# Antibody Fv design against a multi-ubiquitin domain-containing protein from Hyphomicrobiales

Target sequence: MSRSSLPPVAALLDRGKTMAEKHESKLIINKKEYEWPQRVITGTEIKVLANSPADWVVNEIVPGPGGDPEISNDQKVDLDQQSEPKGIKRFTTRKATTSPGAA

Starting Fv, numbered sequentially along each chain: VH: EVQLVESGGGLVQPGGSLRLSCAASGFSIRYKILHWVRQAPGKGLEWVASIEVSVGDTSYADSVKGRFTISADTSKNTAYLQMNSLRAEDTAVYYCARLVISIGNLRLQRTYWGQGTLVTVSS VL: DIQMTQSPSSLSASVGDRVTITCRASQSISNWLAWYQQKPGKAPKLLIYSATTLQSGVPSRFSGSRSGTDFTLTISSLQPEDFATYYCQQDFSDPWTFGQGTKVEIK

A model of the two together, with the target as the first chain:
């Protein structure tokens, strides 16, 4: 098995346990709506939330011709920072291309 | 309270047109993804179309491509399914649906279905 | 498109029986499988999502499991309110696809 482990959903829930400051951000991953209990999400957390394998690639869908940037596992994304045009942040996860037979 | 209410179903002849509405309440459809799913009498469920409202990104089942158009009007908080060139096999109850996945104390999926609206395509 | 092959198409059972319904995906869908219950004249009701997670308010006699592309819904002790039609659905990708349904009838 070449796929590394992702943290369990319970670890994500622990990040939401601070009840004095409730926060709920919204995002779209793979054309599904998600609510996230914190302002910030990482590439790893996007994959856990979407039930994607750890070795998959996360991209943020951005407007314009420049392509959709990759979000690395440790990269922090601020879900309250508006994307252009103003709106919700949108992501994809997909199987990484691997040699010799990606898929 | 979150609700989806379909309307606009009825009897129509083959080749005719009909527009269904999915009126949402308890939330804004802006930035949301709405789906249409249909069920022919005595048959199973078939996904028809979806729209990501804020960007207008749409998807269609092969069985309806070119004949049906999904759209949304955020000022009326309503999604639409324009059905053209209707065929007998389009006869079904049409449901509007939304799902959202939330992480809080527990991982939850909330799925909302309307009551459905019946479309009958018959000569 | 991802095809969902559900079996059996119908079954007869008595109150208290253990009921097992299976669904096979034509390709990997990870854990993106839902089970719905539908009674006549009603919209589908979500029972299980992400293959194994019980929806809030659904009795614990319902459970889901996954082995690769094979998915199972189990009702450990059938109750009178459980006589209905059950559907699996993949929501891994558009188009969503459903199994053809399993009608659970009183014996």
């Amino acid at each position: 098995m070449s796929r590394s482990s992702l943290p369990p959903v319970a670890a994500l829930l622990d990040r939401g346990k601070t009840m004095a400051e409730k926060h709920e951000s919204k995002l779209i991953i793979n054309k599904k709506e998600y609510e996230w209990p914190q302002r910030v999400i990482t590439g790893t957390e996007i994959k856990v939330l979407a039930n994607s394998p750890a070795d998959w690639v996360v991209n943020e869908i951005v407007p314009g011709p420049g392509g959709d940037p990759e979000i690395s596992n440790d990269q922090k994304v601020d879900l309250d920072q508006q994307s252009e045009p103003k709106g919700i942040k949108r992501f994809t996860t997909r199987k990484a291309t691997t040699s010799p037979g990606a898929a | 309270e979150v609700q989806l209410v379909e309307s606009g179903g009825g009897l129509v002849q083959p080749g005719g047109s009909l527009r269904l509405s999915c009126a949402a309440s308890g939330f804004s459809i802006r930035y949301k993804i709405l789906h249409w799913v249909r069920q022919a009498p005595g048959k199973g469920l078939e996904w028809v179309a979806s729209i990501e409202v804020s960007v207008g990104d749409t998807s269609y089942a092969d069985s309806v491509k070119g004949r049906f158009t999904i759209s949304a009007d955020t000022s009326k908080n309503t999604a639409y399914l324009q059905m053209n060139s209707l065929r007998a096999e389009d006869t079904a109850v049409y449901y509007c649906a939304r799902l959202v996945i939330s992480i809080g104390n527990l991982r939850l999926q909330r799925t909302y279905w309307g009551q459905g609206t019946l479309v009958t395509v018959s000569s | 498109d991802i095809q969902m092959t559900q079996s059996p198409s119908s079954l007869s059972a008595s109150v208290g029986d253990r009921v097992t319904i299976t669904c096979r995906a034509s390709q990997s869908i990870s854990n993106w499988l839902a089970w719905y219950q539908q009674k006549p004249g009603k919209a589908p009701k979500l029972l299980i999502y992400s293959a194994t997670t019980l929806q809030s308010g659904v009795p614990s006699r319902f459970s889901g499991s996954r082995s690769g592309t094979d998915f199972t819904l189990t009702i450990s002790s059938l109750q009178p309110e459980d006589f209905a039609t059950y559907y699996c659905q993949q929501d891994f990708s558009d188009p969503w696809t459903f199994g053809q349904g399993t009608k659970v009838e009183i014996k």

All structures and binding effects described here are computed predictions, and none has been measured.

## CDR-H3, CDR-H1 and the target strand

Round 1 introduces VH L106->T, which scores above the starting design and becomes the incumbent. This CDR-H3 position lies at the edge of the interface, where leucine and threonine both only graze L13 in a target helix. Threonine is smaller and more polar, but the contacts do not explain the gain.

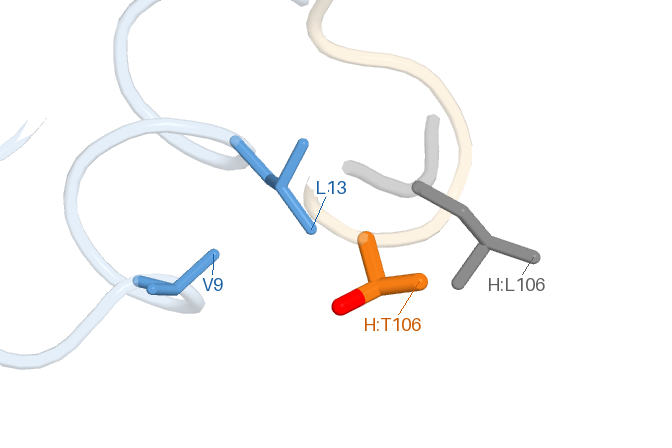
VH L106->T near target V9 and L13, with the old side chain in gray, the new one in orange and target residues in blue. Throughout, dashed lines are the polar contacts of just the one model drawn; the description keeps to bonds found in a majority of the models.

Round 2 combines VH L99->F/S102->I/I103->V in CDR-H3 and comes out ahead in the prediction, so all three mutations are carried forward. VH F99 stays as marginal to target E33 as the leucine was, and VH I102 replaces serine against target E35. VH V103 gives up target L13, keeps P37 and L49, and shows the W36 contact and backbone hydrogen bond to E35 also seen in the starting design.

Nearby, VH V100 reaches target Y34 and VH R107 bonds to the backbone of target L49. VL D91 closes against target K32, while VH R110 loses its salt bridge to target E35. Beta-branched residues favor an extended backbone, which may help the loop pair with the target strand, although no mutation can be credited separately.

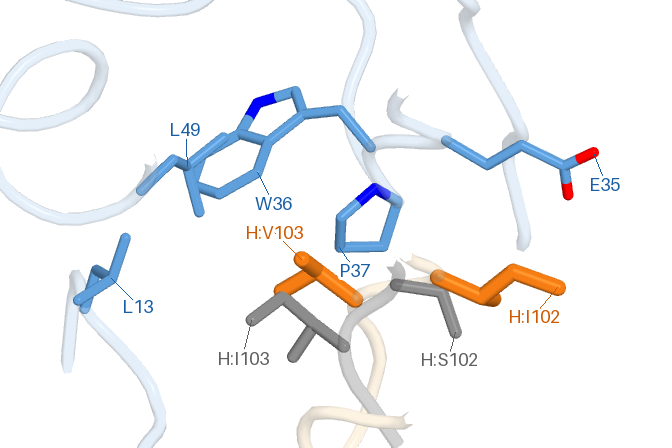
VH I103->V and S102->I with target L13, E35, W36, P37 and L49.

Round 3 tests VH I33->H/I102->Y/T106->L, which scores far below the incumbent and is discarded. The variant cannot be placed reliably on the target, so its contacts are unknown. In the incumbent, VH I33 of CDR-H1 nestles among target I28, K31, K32 and E33 and hydrogen-bonds to E33 through its backbone. A polar ring may fit this site poorly. However, the bulkier tyrosine beside target E35 and the reversal of round 1 could also contribute.

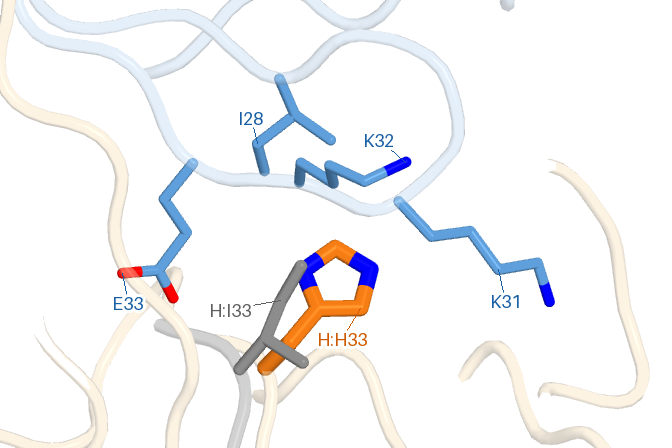
The site of VH I33->H, with target I28, K31, K32 and E33.

## CDR-H2 and the VL loops

Round 4 pairs VH E52->H with VL S30->N and is inferior by the score, leaving the incumbent in place. VH E52 in CDR-H2 lies against target I28 and forms a salt bridge with R90. Histidine still touches R90 but loses both the charge pairing and I28. VL N30 in CDR-L1 gains a hydrogen bond to the backbone of target N51, which the serine only brushed.

VH K32 also reaches target K26, while VH I33, V55 and V100 lose contact with target K32, R90 and Y34, respectively. Removing the acid beside R90 is a plausible cause of the decline, though it is not isolated.

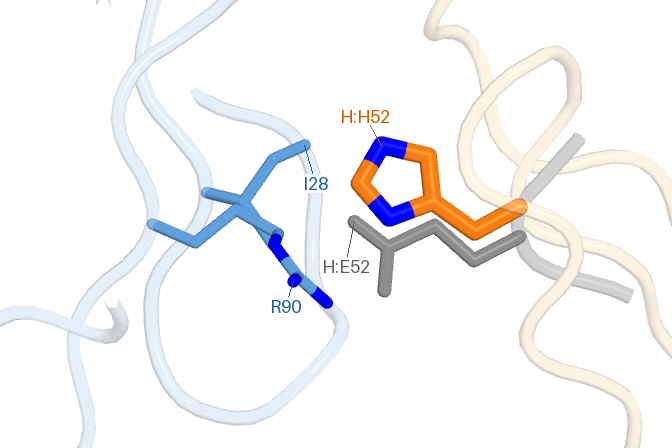
VH E52->H beside target I28 and R90.

In round 5, VL D91->E/F92->Y is predicted to be tolerated, with no clear gain, and is not retained. The longer acid at this CDR-L3 position keeps the backbone hydrogen bond to target K32 but no longer rests against that residue. VL Y92 makes only glancing contact with target K32 and W56, and VL S30 picks up a bond to the backbone of target N51. A bond made by the main chain can survive a side-chain swap, which may explain the tolerance.

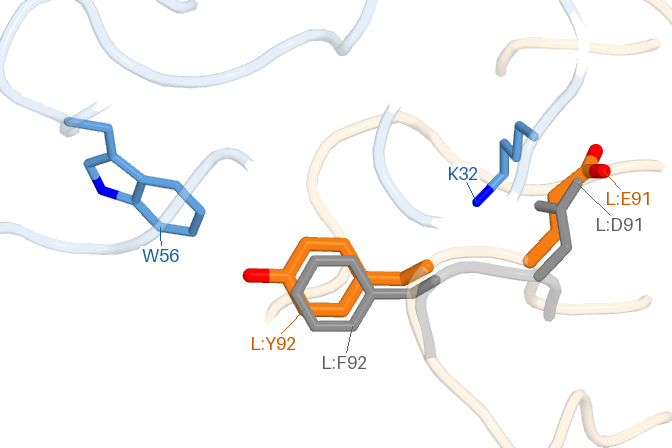
VL D91->E/F92->Y near target K32 and W56.

## The basic residues VH K32 and R107

Round 6 applies VH K32->R/L34->I/F99->L and scores level with the incumbent, which stays. VH K32 in CDR-H1 leans on target E33. Arginine adds salt bridges to target E33 and E35, but also presses its positive charge close to target K26. VH position 34 makes no stable contact with either residue, and position 99 remains marginal to target E33.

VL D91 loosens against target K32, and VL D94 loses its salt bridge to target K31. The new attractions may be offset by these losses and by repulsion from K26.

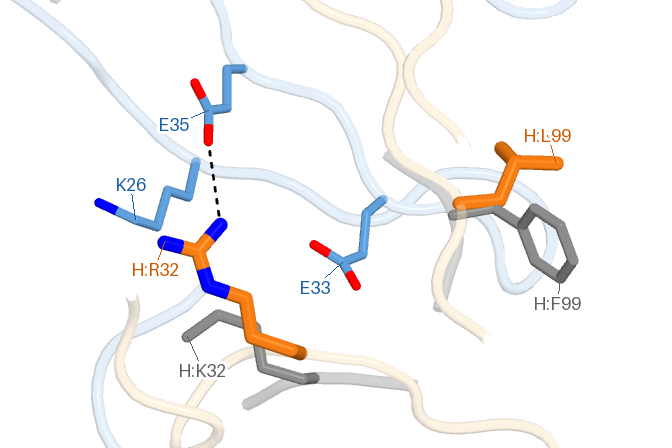
VH K32->R/F99->L with target K26, E33 and E35.

Round 7 makes the single mutation VH R107->I, which is neutral in the prediction and is not kept. The CDR-H3 arginine hydrogen-bonds to the backbone of target L49, whereas isoleucine lies against V9 in a target helix. A polar contact appears to be exchanged for a hydrophobic one of similar value.

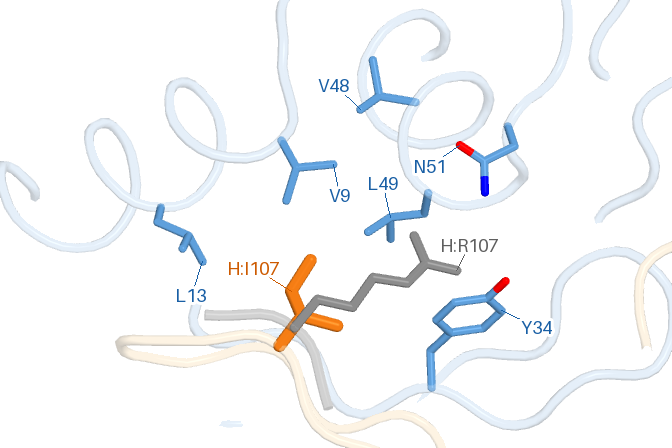
VH R107->I with target V9, L13, Y34, V48, L49 and N51.

In round 8, VH K32->F/T106->L/R107->G comes out far behind in the prediction and is dropped. VH F32 touches target K26 and E33 but offers no positive charge to the glutamate. Neither residue at VH 106 engages the target consistently. VH G107 loses the bond to target L49 without supplying the nonpolar contact that isoleucine did, and VH V100 parts from target Y34. Glycine may also make the loop more flexible. These effects cannot be separated from one another or from the reversal of round 1.

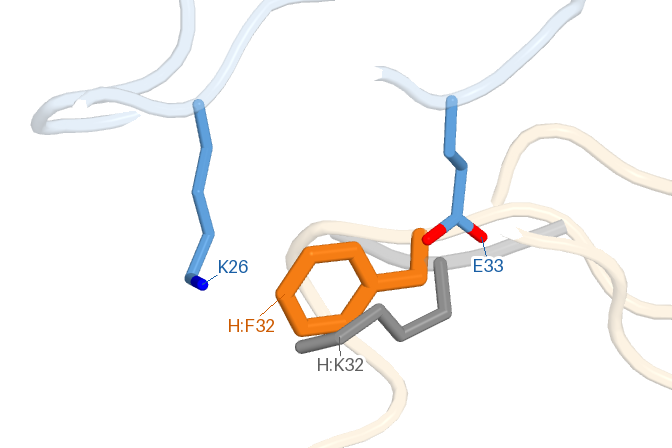
VH K32->F beside target K26 and E33.

## Around target R90 and P37

Round 9 changes only VH D57->N, and the variant scores below the incumbent and is set aside. The CDR-H2 aspartate forms a salt bridge with R90 in a target loop, while asparagine scarcely reaches it. Because the two side chains are nearly the same size, the result suggests that negative charge is what helps here.

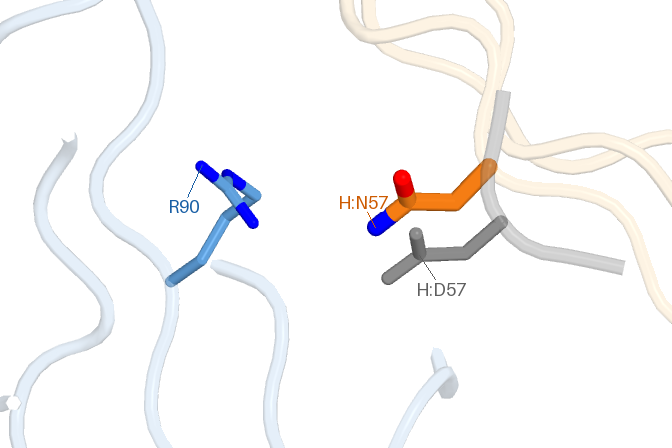
VH D57->N next to target R90.

Round 10 introduces VH V100->F/G104->F, which is predicted to be severely damaging and is not adopted. VH F100 keeps the valine's contacts with target E33 and Y34 and extends to K26. VH G104 only skims target L12 and P37, whereas phenylalanine spreads across L12, L13, G16, E35, W36 and P37 and bonds to E35 through its backbone. VH R98 no longer lies against target E33.

The larger contact surface thus does not translate into better predicted binding. The rings may crowd the paired strands, or CDR-H3 may need the backbone freedom of glycine.

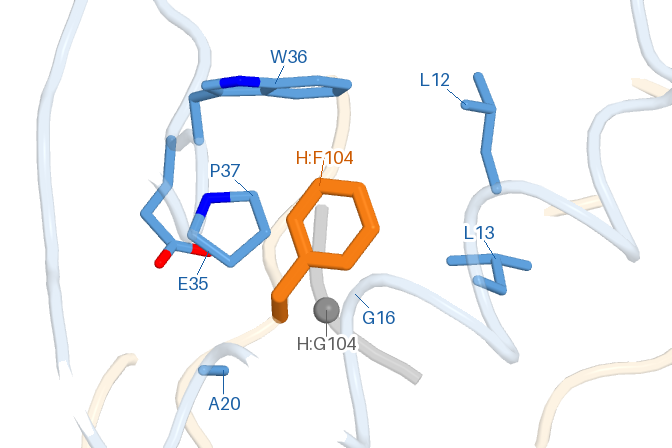
VH G104->F among target L12, L13, G16, A20, E35, W36 and P37.

Round 11 combines VH D57->W/R98->H/R107->S and is greatly inferior by the score, so the incumbent stands. VH W57 covers target I61 and R90 but cannot form the aspartate's salt bridge. In CDR-H3, VH H98 offers target E33 a hydrogen bond in place of the arginine's close fit and salt bridge. VH S107 loses the bond to target L49 and makes little contact with V9.

VH S54 gains a hydrogen bond to target R90, and VH K32 forms a salt bridge with target E33 while nearing the like charge of K26. These additions apparently fail to replace the original charge pairs, although the blame cannot be apportioned.

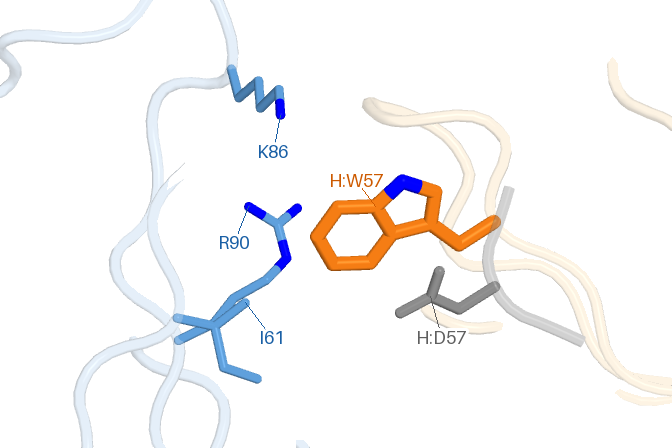
VH D57->W with target I61, K86 and R90.

## The interface edges and the CDR-H1/H2 face

Round 12 tests VL D91->E alone; it scores on a par with the incumbent and is not carried forward. As in round 5, the backbone hydrogen bond to target K32 persists while the close fit against that residue is lost. Either acid seems adequate.

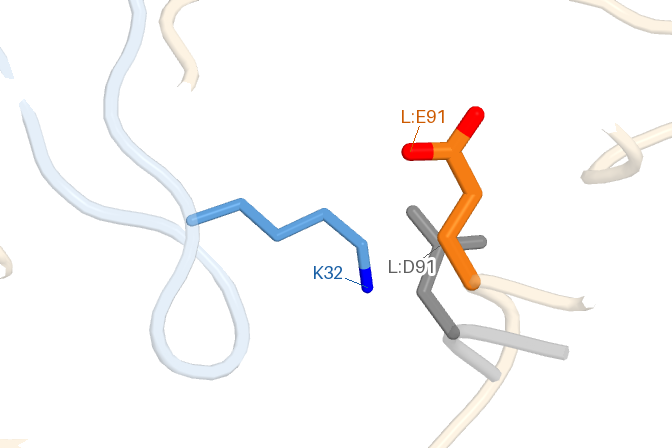
VL D91->E beside target K32.

In round 13, VH N105->E/T106->F with VL S30->G is predicted to be tolerated but does not displace the incumbent. VH 105 trades faint contact with target V9 and M19 for equally faint contact with L12. VH F106, like the threonine, has no stable partner, and VL G30 gives up a marginal approach to target N51. Their peripheral location probably explains the tolerance. The phenylalanine also argues against reading round 1 as a simple preference for a small, polar residue.

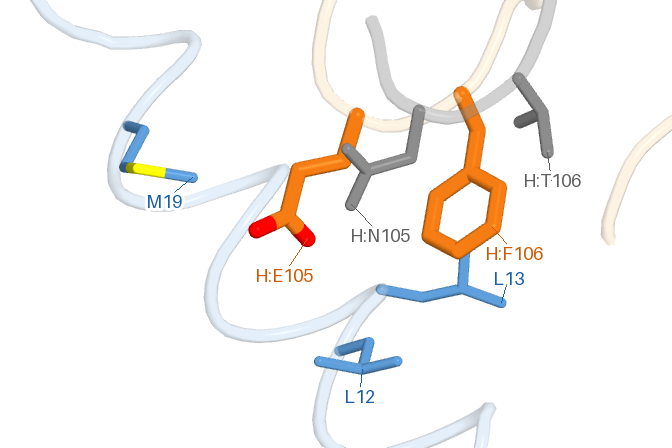
VH N105->E/T106->F near target L12, L13 and M19, with the old binder overlaid on the new pose.

Round 14 introduces VH K32->D/E52->L, which scores far below the incumbent and is discarded. VH D32 forms a salt bridge with target K26 but sits against the like charge of E33. VH L52 preserves contact with target I28 and R90 without the salt bridge. The binder shifts on the target, with VH I33 and R98 pulling back from target E33 and VH V55 from R90. Together with round 4, this suggests that VH 52 needs its charge, though repulsion at E33 could matter as much.

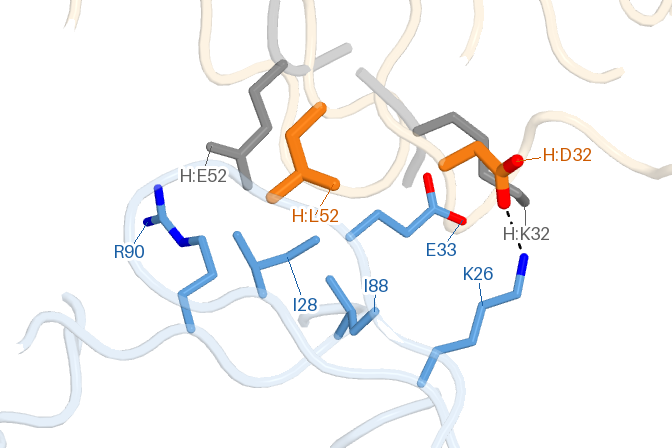
VH E52->L and K32->D with target K26, I28, E33, I88 and R90.

## The target helices and the VL contacts

Round 15 pairs VH R107->I with VL S30->T, a combination predicted to be advantageous, and it becomes the incumbent. VH I107 gives up the bond to the backbone of target L49 and now lies against both V9 and L13, a hydrophobic patch suited to an aliphatic side chain. VL T30 remains as marginal to target N51 as serine was. VH I101 gains contact with target K32, while VH D57 loses its salt bridge to target R90.

Since VH R107->I alone is neutral in round 7, the gain appears to depend on VL T30, either by itself or in combination. The threonine's own contacts do not show why.

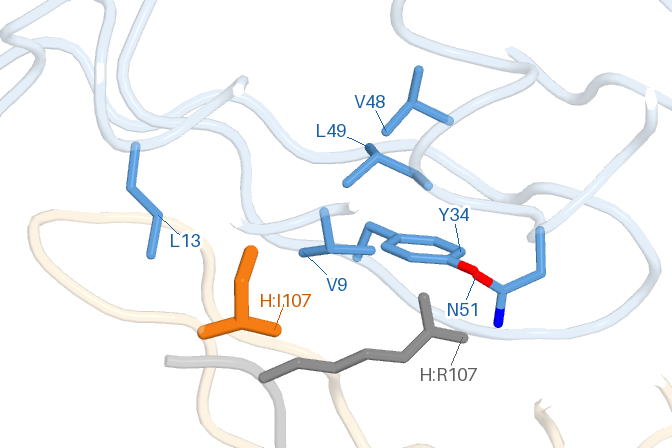
VH R107->I, made alongside VL S30->T, with target V9, L13, Y34, V48, L49 and N51.

Round 16 tests VH I29->L with VL D91->E and comes out even in the prediction, so neither is retained. VH 29 in CDR-H1 makes no stable target contact with either side chain. VL E91 again keeps only its backbone bond to target K32. VH D57 recovers its salt bridge with target R90 while VH V100 loses target Y34, changes that may cancel.

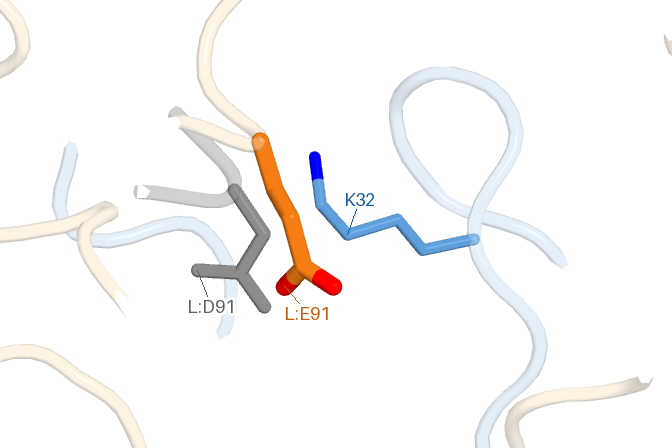
VL D91->E, made alongside VH I29->L, next to target K32.

## The final interface

The best design is the round 15 variant, carrying VH L99->F/S102->I/I103->V/L106->T/R107->I and VL S30->T. It scores far above the starting design, and its interface is predicted with confidence.

Final Fv: VH: EVQLVESGGGLVQPGGSLRLSCAASGFSIRYKILHWVRQAPGKGLEWVASIEVSVGDTSYADSVKGRFTISADTSKNTAYLQMNSLRAEDTAVYYCARFVIIVGNTILQRTYWGQGTLVTVSS VL: DIQMTQSPSSLSASVGDRVTITCRASQSITNWLAWYQQKPGKAPKLLIYSATTLQSGVPSRFSGSRSGTDFTLTISSLQPEDFATYYCQQDFSDPWTFGQGTKVEIK

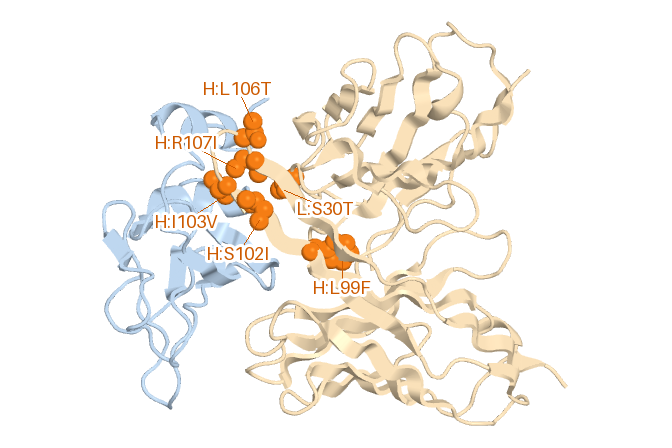
The final complex, with the target in pale blue, the binder in pale orange and side chains that differ from the start as orange spheres.

The predictions favor a binder that pairs its backbone with the target strand at E33 and E35, as VH I101 and V103 do. Compact, beta-branched side chains from VH 100 to 103 suit this strand and the adjacent target P37 and L49, with glycine kept at VH 104. VH I33 fits between target I28 and K31 to E33, while VH I107 covers target V9 and L13. At the margins, the aromatic VH Y31 meets target K86 to I88, and VL W32 meets target K32, A50 and N51.

The predictions also favor complementary charge: VH R98 and a basic residue at VH 32 toward target E33, and acids at VH 52 and 57 toward target R90. The VH D57 salt bridge comes and goes, and is absent from the final model, but neutralizing this residue lowers the score in round 9. On the VL side, D94 pairs with target K31, and either acid serves at position 91.

The changes to avoid are removing the acids near target R90, placing an acid against target E33, adding bulky rings along the paired strand, and cutting VH 107 down to glycine or serine. Most of these warnings rest on combined mutations, so they apply more firmly to the combinations than to any single residue.